# Design review: a minibinder for a clostridial XRE family transcriptional regulator

The target was an XRE family transcriptional regulator from Clostridia.

Target sequence: MSKKIDTNEYMTLTDAIIKRIDELSHFHNIPLPKWSIKAGITPSTVYGIMKKTSGCPRVQTLKLLCDAINISLSDFFDADYIATAICEED

Starting binder sequence: SLEEELEEILGKLEGLMRTIRAVEDKEERKEAIRALHDELAAEGFRSISNRLPAAYAAVARGDSEEAVLDALRAVYENTERLLEAARERSRQ

Here is the predicted structure of the unmutated complex.
Amino acid sequence: MSKKIDTNEYMTLTDAIIKRIDELSHFHNIPLPKWSIKAGITPSTVYGIMKKTSGCPRVQTLKLLCDAINISLSDFFDADYIATAICEED
Amino acid sequence: SLEEELEEILGKLEGLMRTIRAVEDKEERKEAIRALHDELAAEGFRSISNRLPAAYAAVARGDSEEAVLDALRAVYENTERLLEAARERSRQ
């Protein structure tokens, strides 16, 4: 058997979303605290997402972040590593 | 035609990868990636342009040149899949 499957190949949905937030923060040149304030959410909310203390982000939170940088939710989720991400167990 | 546009985009992605290898300046690399992103988004190729921020972020983070090129190869491979799909549609 030459093919091996590593369970670490797939990101959790939360990790994939965190990766996307980081990518867009860099691409739009907007640090997380500034992005949070512009989106109308507290920086502690976004930091809770990034530190994984708040669980998977609510879609509403992502919509506010996307609106603040003028992208659609569709654009936010349009990434291969999100499409293959696995859901966390309850 | 869609096939011709996608083939041209593959050429532009190859050119971008060559630029990454030739130019070491972080800001020049970021500008090259953003320029292609903006061009493709304006032309309506959002499925391709949406994947370019990964390469941009890799440069911004200071990741290795190979990591940046890996991110661009992922975009290239996605574009190849779109071209293959367009070619299959033409044969029907």

All structures and binding outcomes here were computed, not measured.

## 1. Mutant I48V/N78S

I48V/N78S raised predicted affinity greatly and became the baseline. Binder position 48, in helix 3, made no lasting target contact as isoleucine or valine. Position 78, in helix 4, only grazed target Asp80 as asparagine or serine. The contacts did not explain the gain, and neither change was tried alone.

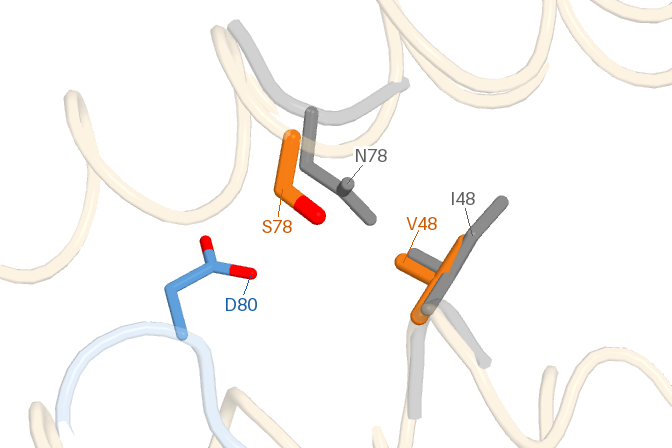
N78S and I48V with target Asp80, showing old side chains in gray, new ones in orange and target residues in blue. Here and below, any dashes link polar atoms that lie close in one sampled model; the text goes by what most predictions agree on, which may be fewer bonds.

## 2. Mutant N50E/A57R/S78K

With N50E/A57R/S78K, the binder was predicted to bind far less tightly, and it could not be placed reliably. Binder Asn50, in helix 3, had made a backbone hydrogen bond to target Arg20 and hydrogen bonds to Asp75 and Asp78. Glutamate may have repelled those aspartates. Arginine may also have crowded the spot where binder Ala57 lay against target Glu23 and His26.

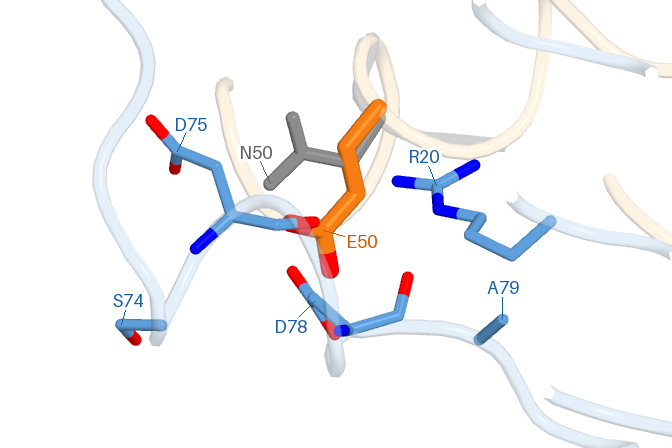
N50E laid onto the earlier pose, with target Arg20, Asp75 and Asp78.

## 3. Mutant Y56H

Y56H bound far more weakly than the baseline in the prediction. Binder Tyr56, in helix 3, had rested against target His26 and Phe27, whereas the mutant had no dependable pose. The smaller, more polar histidine probably covered those rings less well.

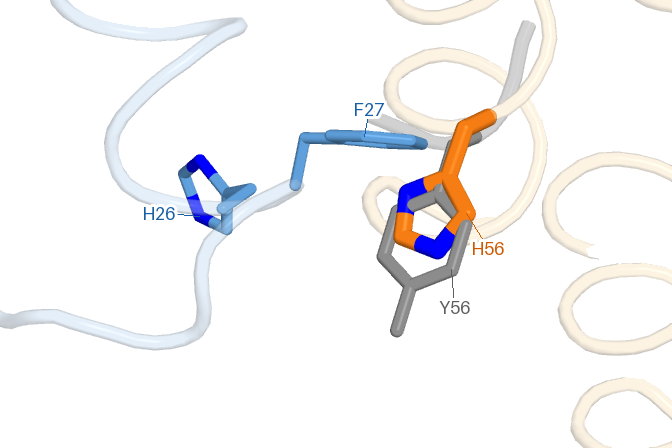
Y56H with target His26 and Phe27.

## 4. Mutant R34M/Y56H

R34M/Y56H was predicted to weaken binding sharply and left the placement uncertain. Binder Arg34, in helix 2, had leaned on target Phe27 and hydrogen-bonded to its backbone, a bond methionine's side chain cannot donate. Since Y56H alone had already done similar damage, the cost of R34M remained unknown.

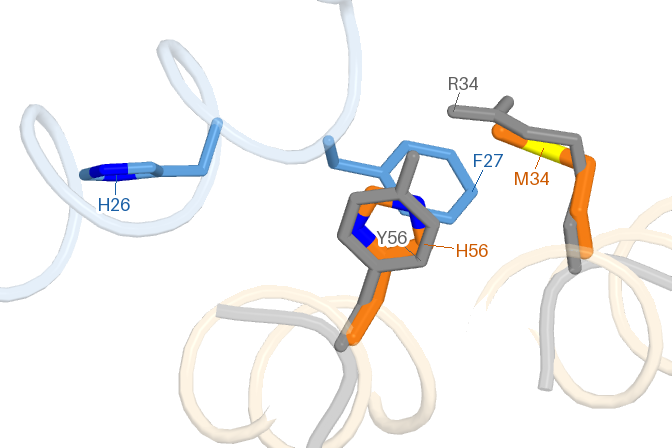
Y56H and R34M with target His26 and Phe27.

## 5. Mutant R51Y/R61E

As for R51Y/R61E, the binder ended up with much worse predicted binding and no settled pose. In helix 3, binder Arg51 had formed salt bridges with target Asp78 and Asp80, while Arg61 had paired with target Asp22 and touched His26. Removing both positive charges and adding a negative one probably suited this acidic surface poorly.

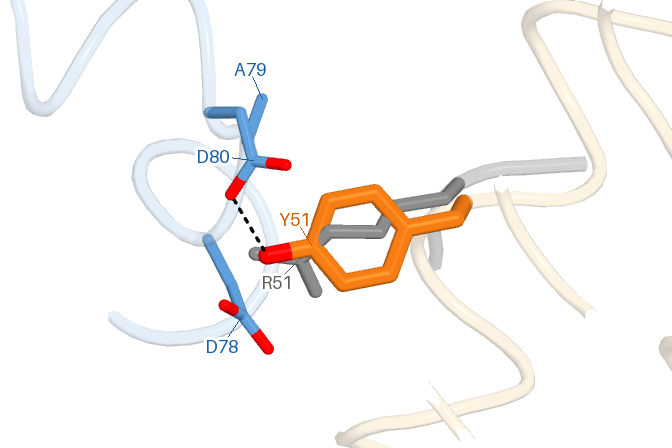
R51Y with target Asp78, Ala79 and Asp80.

## 6. Mutant Y56E/A57D

Y56E/A57D lowered predicted affinity steeply. The binder shifted to a different pose, where neither new residue held a target contact. Binder Tyr56 had covered target His26 and Phe27, and Ala57 had touched Glu23 and His26. The carboxylates probably made poor partners for the rings and may have repelled Glu23.

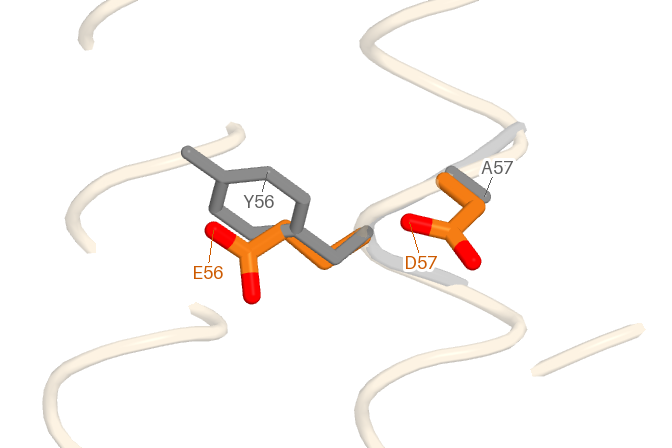
Y56E and A57D with the old binder laid onto the new pose, and no target residue close enough to draw.

## 7. Mutant A41R/P53Y/R61H

With A41R/P53Y/R61H, the binder was expected to bind more tightly, and this mutant became the baseline. In helix 2, binder Arg41 formed a salt bridge with target Asp75, where alanine had made no lasting contact. In helix 3, Tyr53 kept proline's contact with target Phe27 and also reached Leu24. Binder His61 replaced the salt bridge to target Asp22 with a hydrogen bond and stayed against His26.

Elsewhere, binder Ser47 gained a hydrogen bond to target Asp78. Binder Arg51 stopped packing against that aspartate but kept its salt bridges, and Ala57 lost touch with target His26. The added charge pair and broader hydrophobic contact plausibly both helped, though the changes were not separated.

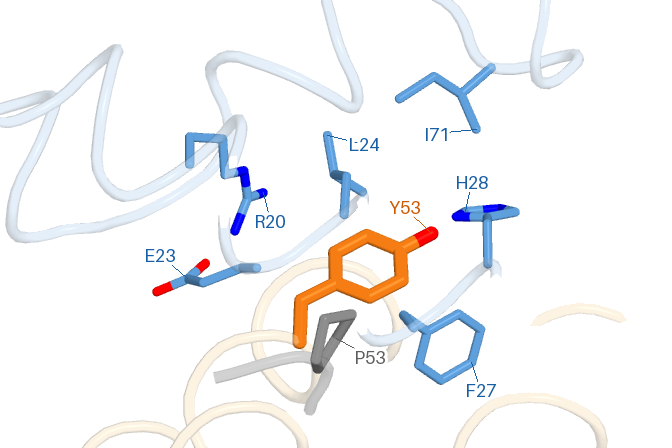
P53Y with target Glu23, Leu24, Phe27 and Ile71.

## 8. Mutant Y53F/A60I

Y53F/A60I was modelled as binding far more weakly than the baseline, without a trustworthy pose. Phenylalanine kept the ring that binder Tyr53 had set against target Leu24 and Phe27, but lacked its hydroxyl. Branched isoleucine may have been too bulky where binder Ala60, in helix 3, met target His26. Either change could have been responsible.

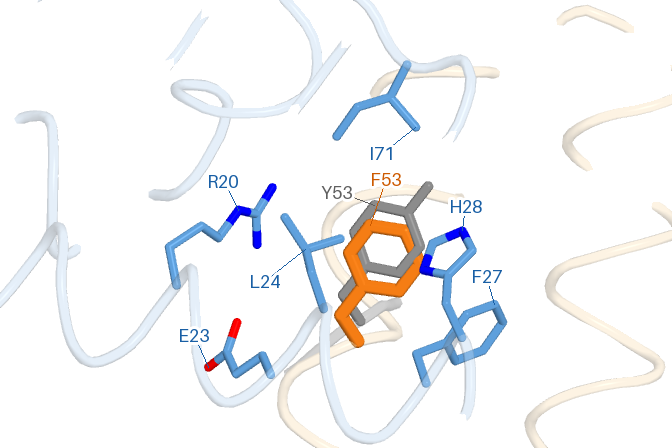
Y53F with target Glu23, Leu24, Phe27 and Ile71.

## 9. Mutant N50L/R51H/Y56N

N50L/R51H/Y56N was predicted to weaken binding greatly, and no reliable complex emerged. Leucine lacked the amide that binder Asn50 had offered target Asp75 and Asp78. Histidine was shorter than Arg51 and usually neutral, making it a poor substitute in the salt bridges to target Asp78 and Asp80. Asparagine removed binder Tyr56's ring from target His26 and Phe27. Any of these losses might have sufficed.

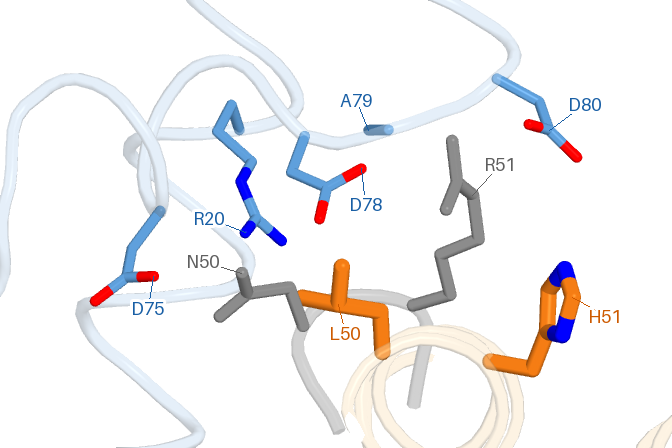
N50L and R51H with target Arg20, Asp75, Asp78 and Asp80.

## 10. Mutant R34Y/Y53F/H61K

As for R34Y/Y53F/H61K, predicted binding came out much worse, with the pose unresolved. Binder Arg34 and Tyr53 had both touched target Phe27, and His61 had engaged target Asp22 and His26. Lysine could in principle pair with Asp22, but tyrosine may not have reproduced arginine's bond to the Phe27 backbone. Y53F again came with other changes, so its own effect stayed unclear.

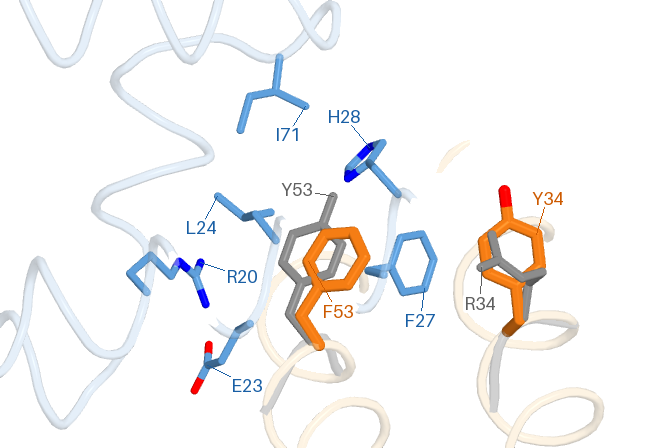
Y53F and R34Y laid onto the earlier pose, with target Leu24, Phe27 and His28.

## 11. Mutant R34N/Y53H/H61S

R34N/Y53H/H61S cut predicted affinity heavily and left the binder's position in doubt. All three side chains became smaller. Asparagine and serine may have fallen short of target Phe27 and Asp22, respectively, while histidine at binder position 53 offered less hydrophobic surface to target Leu24 and Phe27.

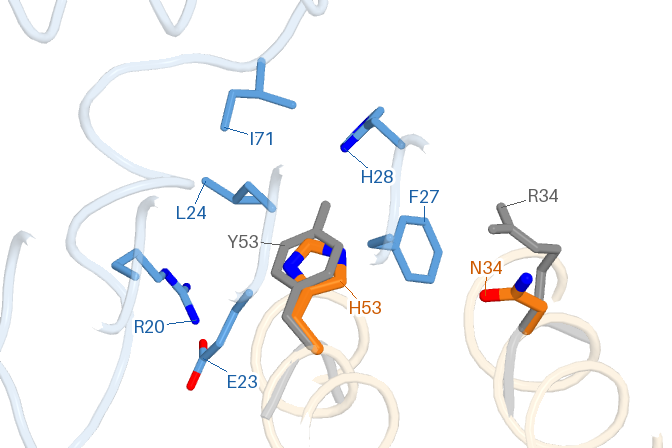
Y53H and R34N laid onto the earlier pose, with target Leu24, Phe27 and His28.

## 12. Mutant R34E/Y56H/H61R

With R34E/Y56H/H61R, the modelled binder held the target far less tightly. Binder Glu34 still touched target Phe27 but lost the hydrogen bond to its backbone. Binder His56 kept Phe27 and lost target His26, supporting the idea that histidine covered too little. Binder Arg61 made no lasting contact, although arginine there had once paired with target Asp22. The bond from binder Ser47 to target Asp78 also disappeared.

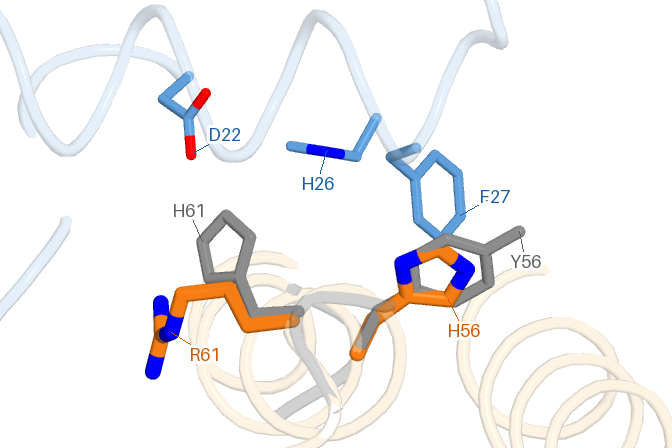
Y56H and H61R with target Asp22, His26 and Phe27.

## 13. Mutant Y53L

Y53L was computed to bind more weakly than the baseline. Binder Leu53 touched target Leu24 and Phe27 just as tyrosine had, so no lost partner explained the decline. The broad, flat ring may simply have fitted this patch better.

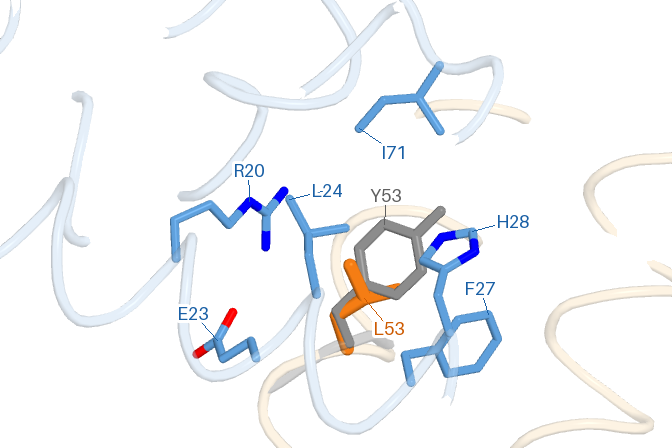
Y53L with target Glu23, Leu24, Phe27 and Ile71.

## 14. Mutant R34E/N50Y

R34E/N50Y was predicted to weaken binding severely and yielded no convincing pose. Glutamate could not donate binder Arg34's hydrogen bond to the target Phe27 backbone. Tyrosine may have been too large for the place where binder Asn50 nestled against target Asp75 and Asp78.

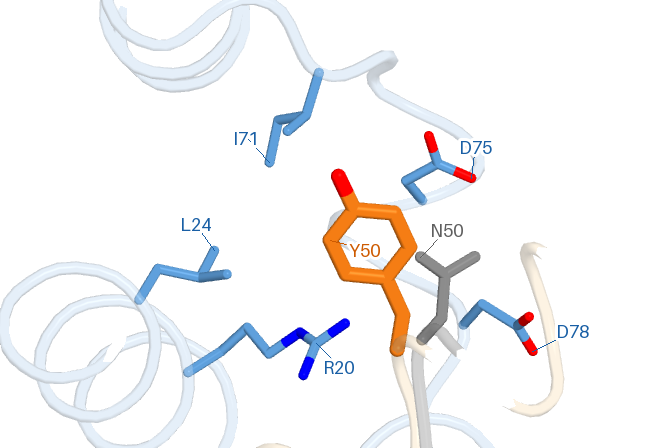
N50Y with target Arg20, Asp75 and Asp78.

## 15. Mutant Y56F

As for Y56F, predicted binding ended up about the same, and the baseline kept its tyrosine. Binder Phe56 still lay against target His26 and Phe27, although Ser47 lost its hydrogen bond to target Asp78. Together with the Y56H result, this suggested that the six-membered hydrophobic ring mattered and the hydroxyl was dispensable.

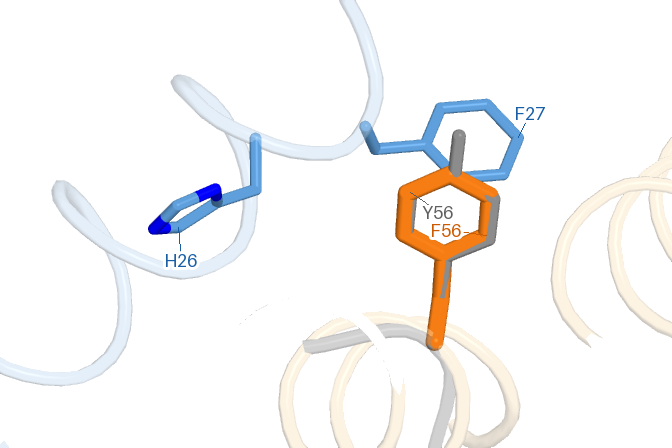
Y56F with target His26 and Phe27.

## 16. Mutant F45Q

F45Q raised predicted affinity and was kept. Binder position 45, in the loop before helix 3, made no lasting target contact as either residue, so the contacts did not account for the gain. An indirect effect on the loop or the neighbouring helices was possible.

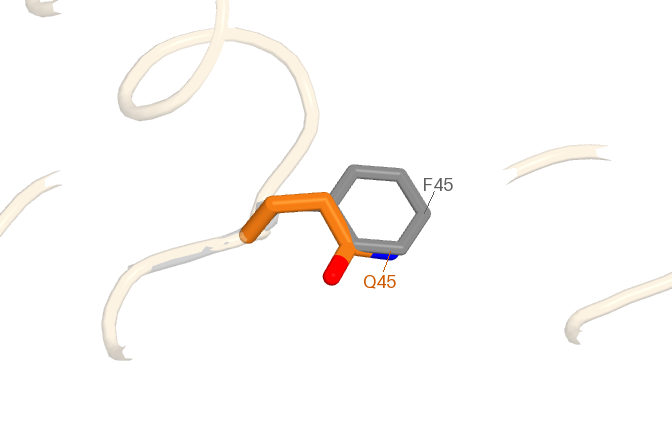
F45Q, with no target residue close enough to draw.

## The resulting design

The best design carried A41R/F45Q/I48V/P53Y/R61H/N78S and was predicted to bind far better than the starting binder, with a confidently modelled interface. In it, binder Tyr53 also touched target Glu23, and binder His61 also hydrogen-bonded to target His26.

Final binder sequence: SLEEELEEILGKLEGLMRTIRAVEDKEERKEAIRALHDELRAEGQRSVSNRLYAAYAAVAHGDSEEAVLDALRAVYESTERLLEAARERSRQ

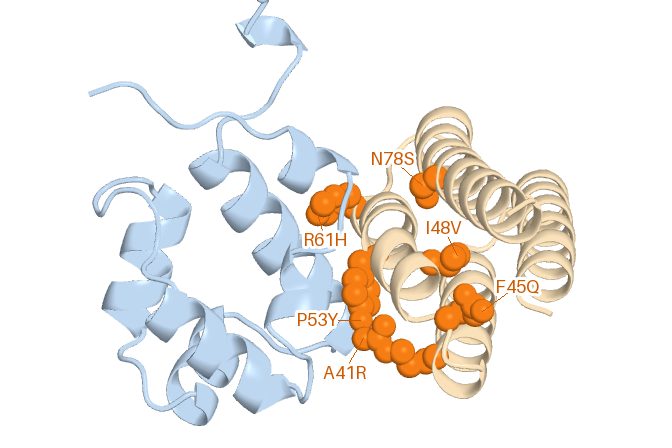
The final complex, with the target in pale blue, the binder in pale orange and side chains that differ from the start as orange spheres.

## What the target wants from a binder

The predictions favored aromatic cover for target Leu24, His26 and Phe27. The clearest evidence came from single changes: binder position 56 accepted tyrosine or phenylalanine but not histidine, and position 53 preferred tyrosine to leucine. Binder Arg34 and His37 also lay against Phe27, with the arginine bonding to its backbone, while small alanines at 57 and 60 fitted against target Glu23 and His26.

They also favored positive charges and hydrogen-bond donors facing the target's aspartates. Binder Arg41 and Arg46 paired with Asp75, Arg51 with Asp78 and Asp80, and Arg81 with Asp80. Binder Asn50 bonded to Asp75 and Asp78, Ser47 to Asp78, and His61 to Asp22.

The predictions disfavored mutants with acidic residues at binder positions 34, 50, 56, 57 or 61, bulk at 57 or 60, or replacements for Arg34, Asn50 or Arg51. Those changes always came in combinations, so each warning is tentative. Positions with little or no target contact also deserve attention, since both F45Q and I48V/N78S improved predicted binding.